The site on the bacterial tRNA(fMet)-specific endonuclease VapC poses a problem of mixed chemistry. It is built mostly from helices, with leucines, isoleucines and a tryptophan lying among lysines, glutamates and amides. A binder has to cover nonpolar surface while giving the neighbouring polar groups either a partner or access to water. Ours is a nanobody of 120 residues. All the structures and binding outcomes here come from computation, and none has been measured.

The target: MKLLIDANVLLDVLQNREPHVQSSSVVWKLCETEKAKGYVSALTFANLVYIMRKELEPKKIKETLDALSLIFEFSDFNVSDLTHAAELEWDDFEDALQSVTAERVHADYIITRNVRDFTKSKVVAFTPSELIARI

The starting nanobody: EVQLVESGGGLVQPGGSLTLSCAASGSISLILSMAWYRQAPGKKRELVAEISLFGSTKYMDSVKGRFTISRDNAKNSVYLQMNSLRAEDTAVYYCAARVLSPDDGLSDHWGQGTLVTVSS

Structure prediction before any mutation:
Amino acid sequence: MKLLIDANVLLDVLQNREPHVQSSSVVWKLCETEKAKGYVSALTFANLVYIMRKELEPKKIKETLDALSLIFEFSDFNVSDLTHAAELEWDDFEDALQSVTAERVHADYIITRNVRDFTKSKVVAFTPSELIARI
Amino acid sequence: EVQLVESGGGLVQPGGSLTLSCAASGSISLILSMAWYRQAPGKKRELVAEISLFGSTKYMDSVKGRFTISRDNAKNSVYLQMNSLRAEDTAVYYCAARVLSPDDGLSDHWGQGTLVTVSS
Repeated sequence: MKLLIDANVLLDVLQNREPHVQSSSVVWKLCETEKAKGYVSALTFANLVYIMRKELEPKKIKETLDALSLIFEFSDFNVSDLTHAAELEWDDFEDALQSVTAERVHADYIITRNVRDFTKSKVVAFTPSELIARI
Repeated sequence: EVQLVESGGGLVQPGGSLTLSCAASGSISLILSMAWYRQAPGKKRELVAEISLFGSTKYMDSVKGRFTISRDNAKNSVYLQMNSLRAEDTAVYYCAARVLSPDDGLSDHWGQGTLVTVSS
């Protein structure tokens, strides 16, 4: 089972965000134990760094990203992904790019707290709780 | 294996202050959050304060403005500064941490507890 993991699911765990941390941690554990293959887009990677730099020193940011890379596979993107995402004409370009990335890595699902933002996605989106209920 | 060791508990008069300390040791890749819980006899264990990797904090309502949680990443330690202590703060205080470890992956760990007694 291949999952594209959205930033909000990762932040739930990293920041211990209640009430979401419990279900997001189950998804995290599935990827950690290789019961699912978790992909994180390069866009999400950059967004995490941007958020973390407001509170963390560069050394701690690197340590956190190194820990993430042991669990998740970071997926790059190219100009073709950006062009394809732009052609979708979604209101939120970043969500369109996540959807395009999910297609390219052949993800079975996108895992996000904002499922409504992905109603137009070819790859079905679930919340962490919705994924847990189906497996 | 991850160990959490609390210290700083004791007997104090109402209105007094204490600082609790907790140090995490062992094989730890990353400490995601650290927290203080407390449990009075015959009562449920309750979250007192929590601090995330990114420094954001949460407090139970009854301790807001009196207690301050802080974290020292270099020492893998968390502190609880308790001011204006009240009799209802009497409890065993437990340190908890959510960590990423080589042995257990993403896992939760608890200390043995330190007793805080607030009485005249």

Numbering runs sequentially along each chain, without an antibody scheme. At the outset, the binder's CDR1 touches target Leu14, Asn16 and Thr64, while CDR2 lies against Gln15, Asn16 and the stretch from Met52 to Lys60. CDR3 reaches target Val13, the helical run from Ser25 to Glu32, and Ala67 and Ile71.

## Mutant 1: position 105

The substitution is Gly105 to Leu, in CDR3, where the glycine only grazes target Glu32. Carrying it, the modelled complex appears more stable than the starting one, and this becomes the best design so far.

Leu105 packs against target Glu32, Leu70 and Ile71, probably covering nonpolar surface that glycine cannot reach. The rest of the interface adjusts too. Binder Ser29 gains a backbone hydrogen bond to target Lys60, Leu30 meets target Leu56, Leu100 trades target Ile71 for Leu68, and Phe54 leaves target Met52 and Leu56.

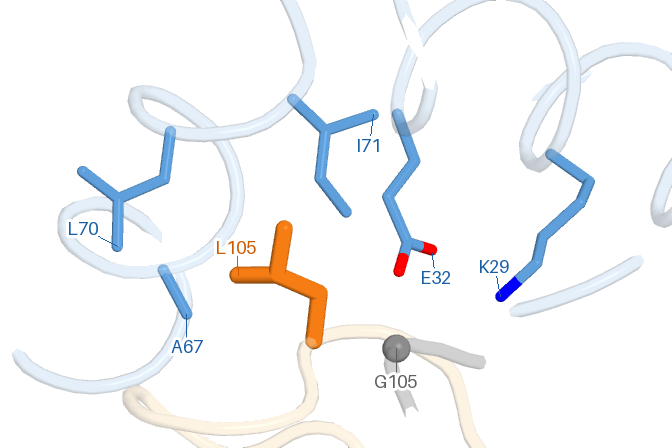
Gly105 to Leu, with the old residue in gray, the new side chain in orange, and target Lys29, Glu32, Ala67, Leu70 and Ile71 in blue. Dashes in these pictures mark polar contacts in a single prediction; only those that persist from model to model count as bonds in the text.

## Mutant 2: position 53

Leu53 to Phe enlarges a CDR2 side chain that now just brushes target Leu14 and Leu56. The predicted call is essentially no change in binding, so the leucine stays.

The ring rests on target Leu56 and binder Phe54 picks up target Ile51, but binder Leu30 loses a contact with target Lys60. These gains and losses may simply cancel.

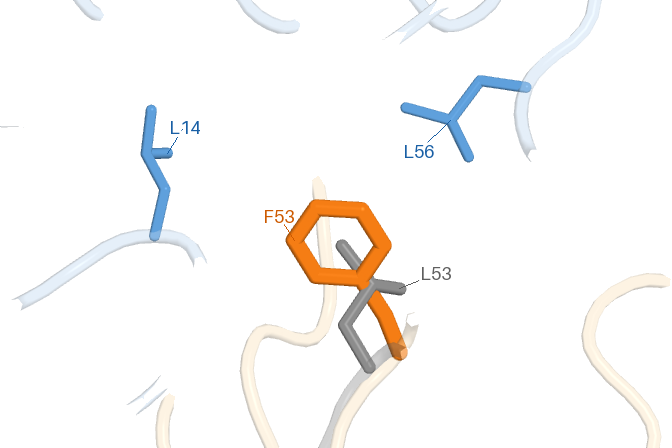
Leu53 to Phe beside target Leu14 and Leu56.

## Mutant 3: positions 32, 54 and 105

This mutant combines Leu32 to Asn, Phe54 to Tyr and Leu105 to Gly, one in each CDR. Leu32 sits on target Val13 and Leu14, Phe54 on Gln15 and Glu55, and Leu105 on Glu32, Leu70 and Ile71. With these substitutions in place, the nanobody is predicted to bind far worse, and they are dropped.

No reliable pose emerges, so there are no new contacts to read. Undoing the useful leucine at 105 plausibly hurts, as might putting an amide against aliphatic side chains, but the effects cannot be separated.

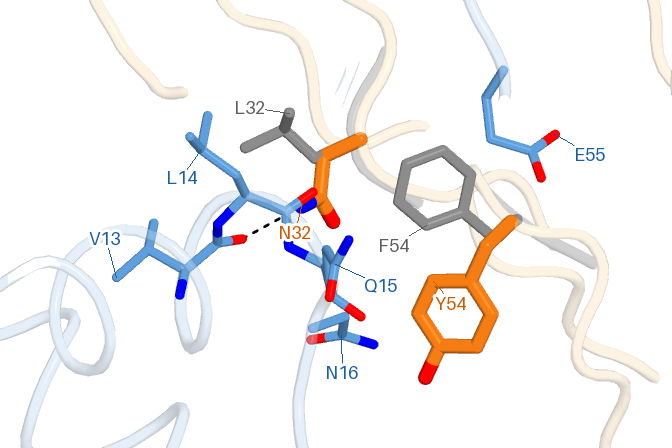
Phe54 to Tyr and Leu32 to Asn, with target Val13, Leu14, Gln15, Asn16 and Glu55.

## Mutant 4: positions 33, 52 and 53

Ser33 to Thr in CDR1 comes with Ser52 to Asn and Leu53 to Phe in CDR2. Ser33 lies against target Asn16, whereas Ser52 only skims target Gln15 and Asn16, and Leu53 hardly reaches Leu14 and Leu56. One would expect this mutant to bind more tightly than the best design so far, and all three substitutions are carried forward.

Asn52 hydrogen-bonds to the backbone of target Gln15, Phe53 covers both Leu14 and Leu56, and binder Phe54 gains target Ile51. Thr33 keeps only a light touch on Asn16. Since Phe53 alone is neutral, the gain seems to need at least one of its companions. The longer amide reaching the target's main chain is an attractive explanation, though it is not tested alone.

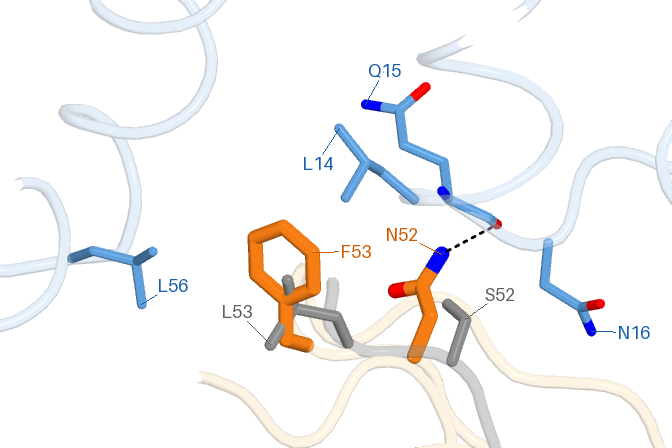
Leu53 to Phe and Ser52 to Asn, with target Leu14, Gln15, Asn16 and Leu56.

## Mutant 5: positions 52, 104 and 105

Here we have Asn52 to Ser, Asp104 to Met and Leu105 to His. Asn52 holds the target's Gln15 backbone, Asp104 in CDR3 grazes target Glu32, and Leu105 lies across Glu32, Leu70 and Ile71. Relative to the best design so far, predicted binding is much weaker, and nothing is kept.

The nanobody cannot be placed with confidence. Serine is probably too short for the backbone bond, and histidine is a more polar cover for the aliphatic patch than leucine. The methionine's part is unknown.

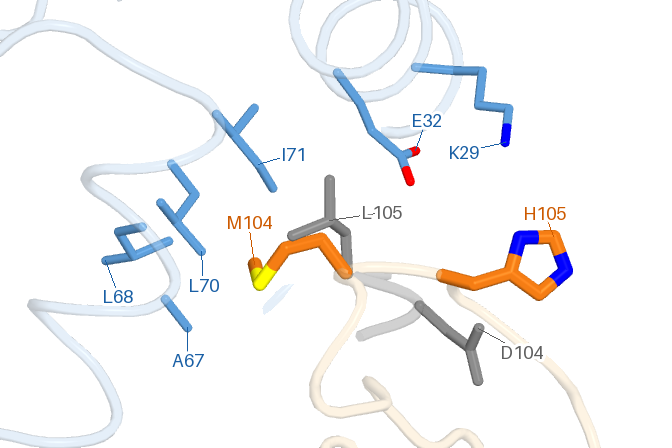
Asp104 to Met and Leu105 to His, with target Lys29, Glu32, Ala67, Leu68, Leu70 and Ile71.

## Mutant 6: position 105

Leu105 to Lys changes only the side chain lying on target Glu32, Leu70 and Ile71. Checked in silico, it looks like a severe downgrade, so leucine remains.

One might imagine a salt bridge to Glu32, but there is no trustworthy pose to support it. More likely the position needs nonpolar bulk, and an ammonium group is costly to desolvate against Leu70 and Ile71.

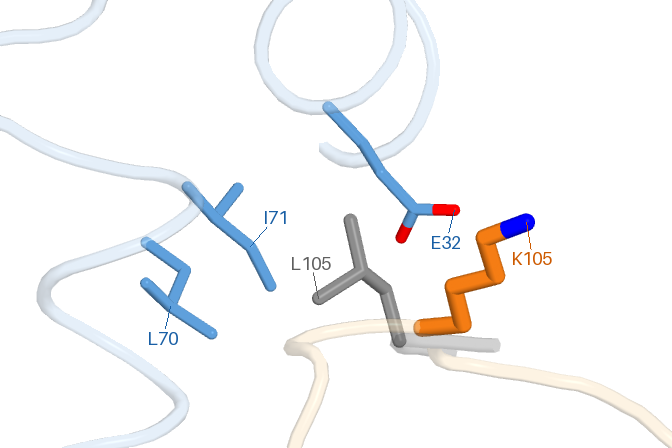
Leu105 to Lys laid onto the earlier design's pose, with target Glu32, Leu70 and Ile71.

## Mutant 7: positions 32, 52 and 102

The substitutions are Leu32 to Val, Asn52 to His and Pro102 to Phe. Leu32 contacts target Val13 and Leu14, Asn52 bonds to the Gln15 backbone, and Pro102 in CDR3 just reaches target Leu70. Carrying all three, the computed complex appears far less stable than the best design so far, which stands.

Val32 retains Leu14 but not Val13, and His52 leans on target Asn16 without the backbone bond. Phe102 does find new packing, on target Asp66, Ala67 and Leu70. Meanwhile binder Phe54 loses target Glu55, and binder Leu106 loses its backbone hydrogen bond to target Glu32. The added aromatic surface apparently cannot pay for losses spread over all three loops.

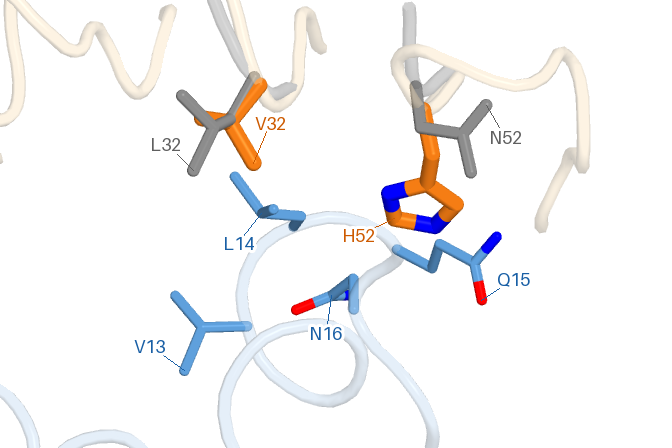
Leu32 to Val and Asn52 to His, with target Val13, Leu14, Gln15 and Asn16.

## Mutant 8: position 53

Phe53 to Tyr adds a hydroxyl to the ring that covers target Leu14 and Leu56. The prediction is a large reduction in binding, and phenylalanine is retained.

Tyr53 keeps Leu56 but contacts target Glu55 in place of Leu14, and binder Phe54 comes off target Ile51. The hydroxyl may be unwelcome beside the leucines, drawing the ring toward more polar surroundings and disturbing its neighbour. That fits with leucine, also nonpolar, serving as well as phenylalanine earlier.

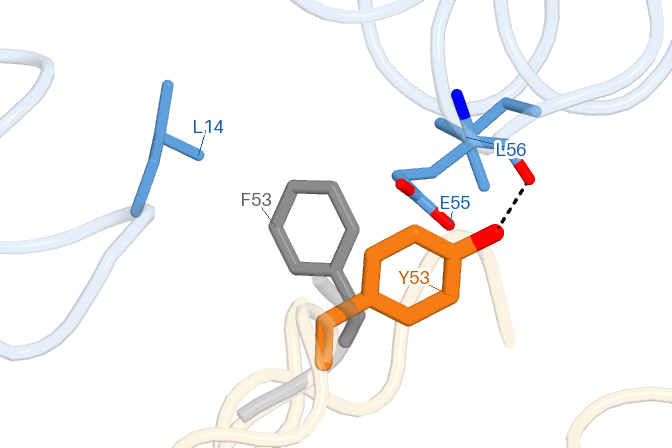
Phe53 to Tyr beside target Leu14, Glu55 and Leu56.

## Mutant 9: positions 52, 98 and 106

Asn52 to Gln accompanies two CDR3 substitutions, Arg98 to Ser and Leu106 to Trp. Asn52 bonds to target Gln15 and Arg98 to target Ser25. Leu106 nestles against target Val13 and Trp28, with backbone hydrogen bonds to Lys29 and Glu32. With these changes in place, the modelled nanobody plausibly binds much worse, and the mutant is set aside.

Its position on the target is uncertain. Serine presumably lacks the reach to Ser25, tryptophan may crowd a space fitted to leucine, and glutamine may misplace the amide. Any of these could dominate.

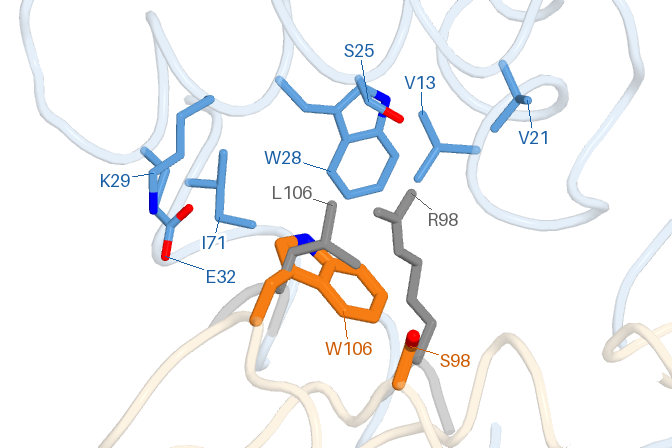
Leu106 to Trp and Arg98 to Ser, with target Val13, Val21, Ser25, Trp28, Lys29, Glu32 and Ile71.

## Mutant 10: positions 32, 100 and 105

Leu32 to Val, Leu100 to Tyr and Leu105 to Gly replace three binder leucines. On the target, the first touches Val13 and Leu14, the second Ala67 and Leu68, and the third Glu32, Leu70 and Ile71. One would expect far weaker binding than with the best design so far, so the leucines stay.

No convincing complex is found. Two substitutions remove nonpolar bulk and the other puts a large ring against a helix, so poorer packing is a reasonable guess.

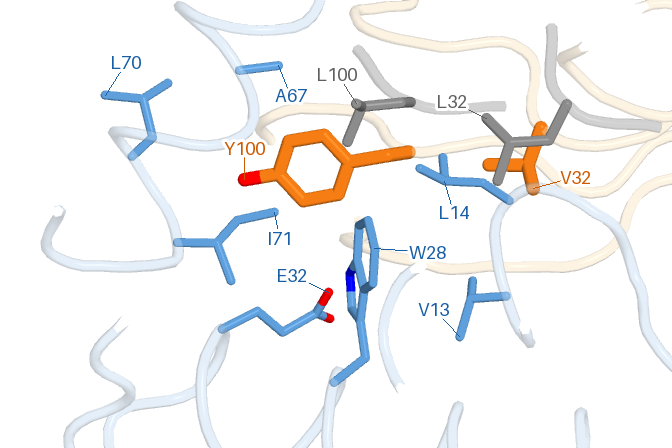
Leu100 to Tyr and Leu32 to Val, with target Val13, Leu14, Trp28, Glu32, Ala67, Leu70 and Ile71.

## Mutant 11: positions 102, 105 and 106

Pro102 to Leu, Leu105 to Ile and Leu106 to Gly all fall in CDR3. The proline skims target Leu70, Leu105 covers Glu32, Leu70 and Ile71, and Leu106 meets Val13 and Trp28 while making its backbone bonds. Relative to the best design so far, this mutant is computed to bind much worse and is discarded.

Without a dependable pose, I suspect Gly106 most, since it deletes a packed side chain and may loosen the backbone. We cannot tell whether isoleucine alone would be tolerated at 105.

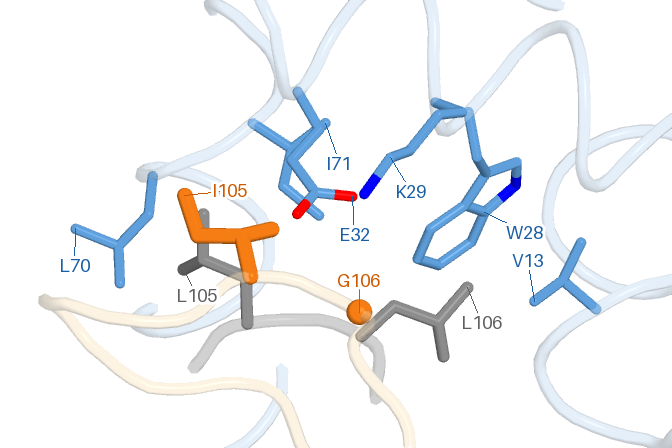
Leu105 to Ile and Leu106 to Gly, with target Val13, Trp28, Lys29, Glu32, Leu70 and Ile71.

## Mutant 12: positions 53, 100 and 104

This set is Phe53 to Arg, Leu100 to Phe and Asp104 to Lys. Phe53 rests on target Leu14 and Leu56, Leu100 on Ala67 and Leu68, and Asp104 lightly touches Glu32. In silico it looks like a major downgrade, and the best design so far is unchanged.

The binding geometry is unresolved. Arginine between two target leucines seems unfavorable, and phenylalanine may fit poorly at 100. Any attraction between Lys104 and target Glu32 is not enough to rescue the set.

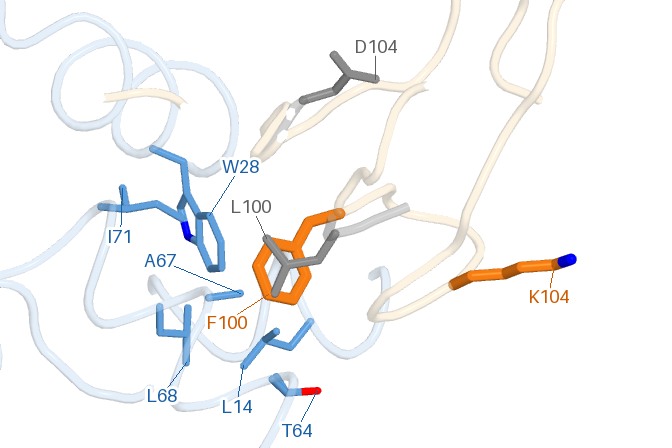
Leu100 to Phe and Asp104 to Lys, with target Leu14, Trp28, Thr64, Ala67, Leu68 and Ile71.

## Mutant 13: positions 29, 52 and 54

Ser29 to Leu in CDR1 joins Asn52 to Lys and Phe54 to Arg. Ser29 has a backbone hydrogen bond with target Lys60, Asn52 bonds to Gln15, and Phe54 lies on target Gln15, Ile51 and Glu55. Carrying these, the modelled complex appears far less stable, and none is adopted.

There is no credible pose to inspect. Two new positive charges close together in CDR2 probably sacrifice both the amide's hydrogen bond and the ring's packing, despite the nearby target glutamate.

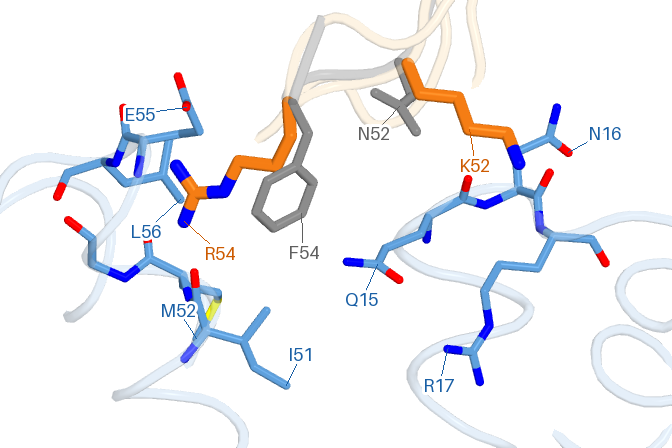
Phe54 to Arg and Asn52 to Lys laid onto the earlier design's pose, with target residues including Gln15, Asn16, Ile51 and Glu55.

## Mutant 14: position 54

Phe54 to Tyr now comes alone, altering the ring on target Gln15, Ile51 and Glu55. The predicted call is reduced binding, so phenylalanine stays.

Tyr54 touches the same residues, and the contacts therefore do not explain the loss. Partial burial of an unpaired hydroxyl is one possibility.

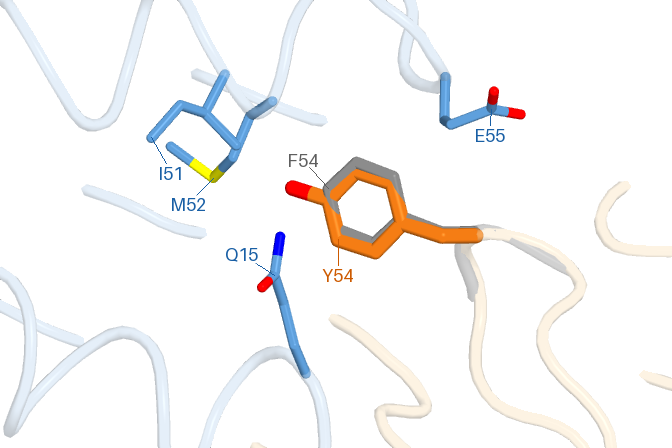
Phe54 to Tyr beside target Gln15, Ile51, Met52 and Glu55.

## Mutant 15: positions 50, 99 and 107

Glu50 to Thr in CDR2 comes with Val99 to Thr and Ser107 to Gly in CDR3. Glu50 hydrogen-bonds to target Asn16, while the other two make no persistent target contact. With these in place, the nanobody is predicted to bind better, and all three are kept.

Thr50 only brushes Asn16, and Thr99 and Gly107 still have no stable partner on the target, so the contacts offer no explanation. Removing a charge from the interface or easing the CDR3 conformation could help, but no single substitution can be credited.

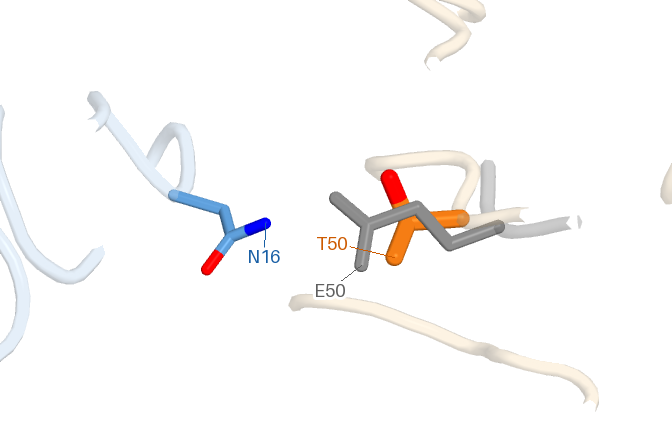
Glu50 to Thr beside target Asn16.

## The resulting design and what the site favors

Mutant 15 is the overall best. It is predicted to bind far better than the starting nanobody, with moderate confidence in the modelled interface. It carries Ser33 to Thr, Glu50 to Thr, Ser52 to Asn, Leu53 to Phe, Val99 to Thr, Gly105 to Leu and Ser107 to Gly.

Its sequence: EVQLVESGGGLVQPGGSLTLSCAASGSISLILTMAWYRQAPGKKRELVATINFFGSTKYMDSVKGRFTISRDNAKNSVYLQMNSLRAEDTAVYYCAARTLSPDDLLGDHWGQGTLVTVSS

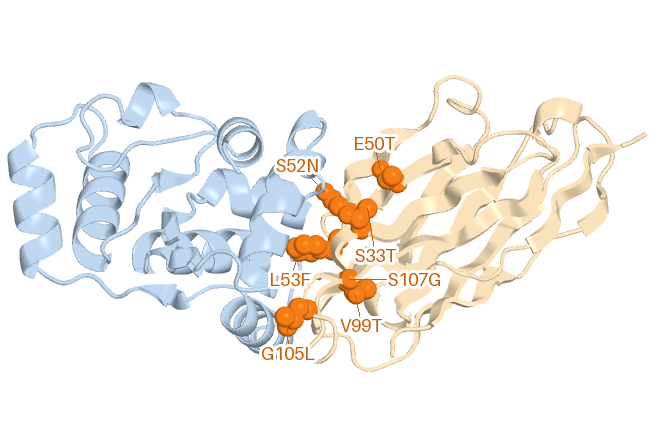
The whole final complex, with the target pale blue, the binder pale orange, and side chains that differ from the start as orange spheres.

The predictions favor leucines against the target's nonpolar helical surfaces. The clearest case is binder Leu105 on target Leu70 and Ile71, where glycine does worse and lysine far worse. Binder Leu106 on target Val13 and Trp28, Leu100 on Leu68, and Leu32 on Val13 and Leu14 fit the same picture, although they are only ever changed in combination. In CDR2, the models favor nonpolar side chains, with Phe53 on target Leu56 and Phe54 on Gln15, Ile51 and Glu55.

Around this packing, the favored design keeps hydrogen bonds from Asn52 to the target's Gln15 backbone and from Arg98 to target Ser25, along with the backbone bonds of binder Ser29 and Leu106. The bond from Glu50 to target Asn16 appears dispensable, at least alongside the changes at 99 and 107. The predictions argue most directly against lysine at binder position 105 and tyrosine at 53 or 54. More tentatively, they argue against positive charges at 52 through 54, and against shrinking or enlarging the leucines at 32, 100 and 106.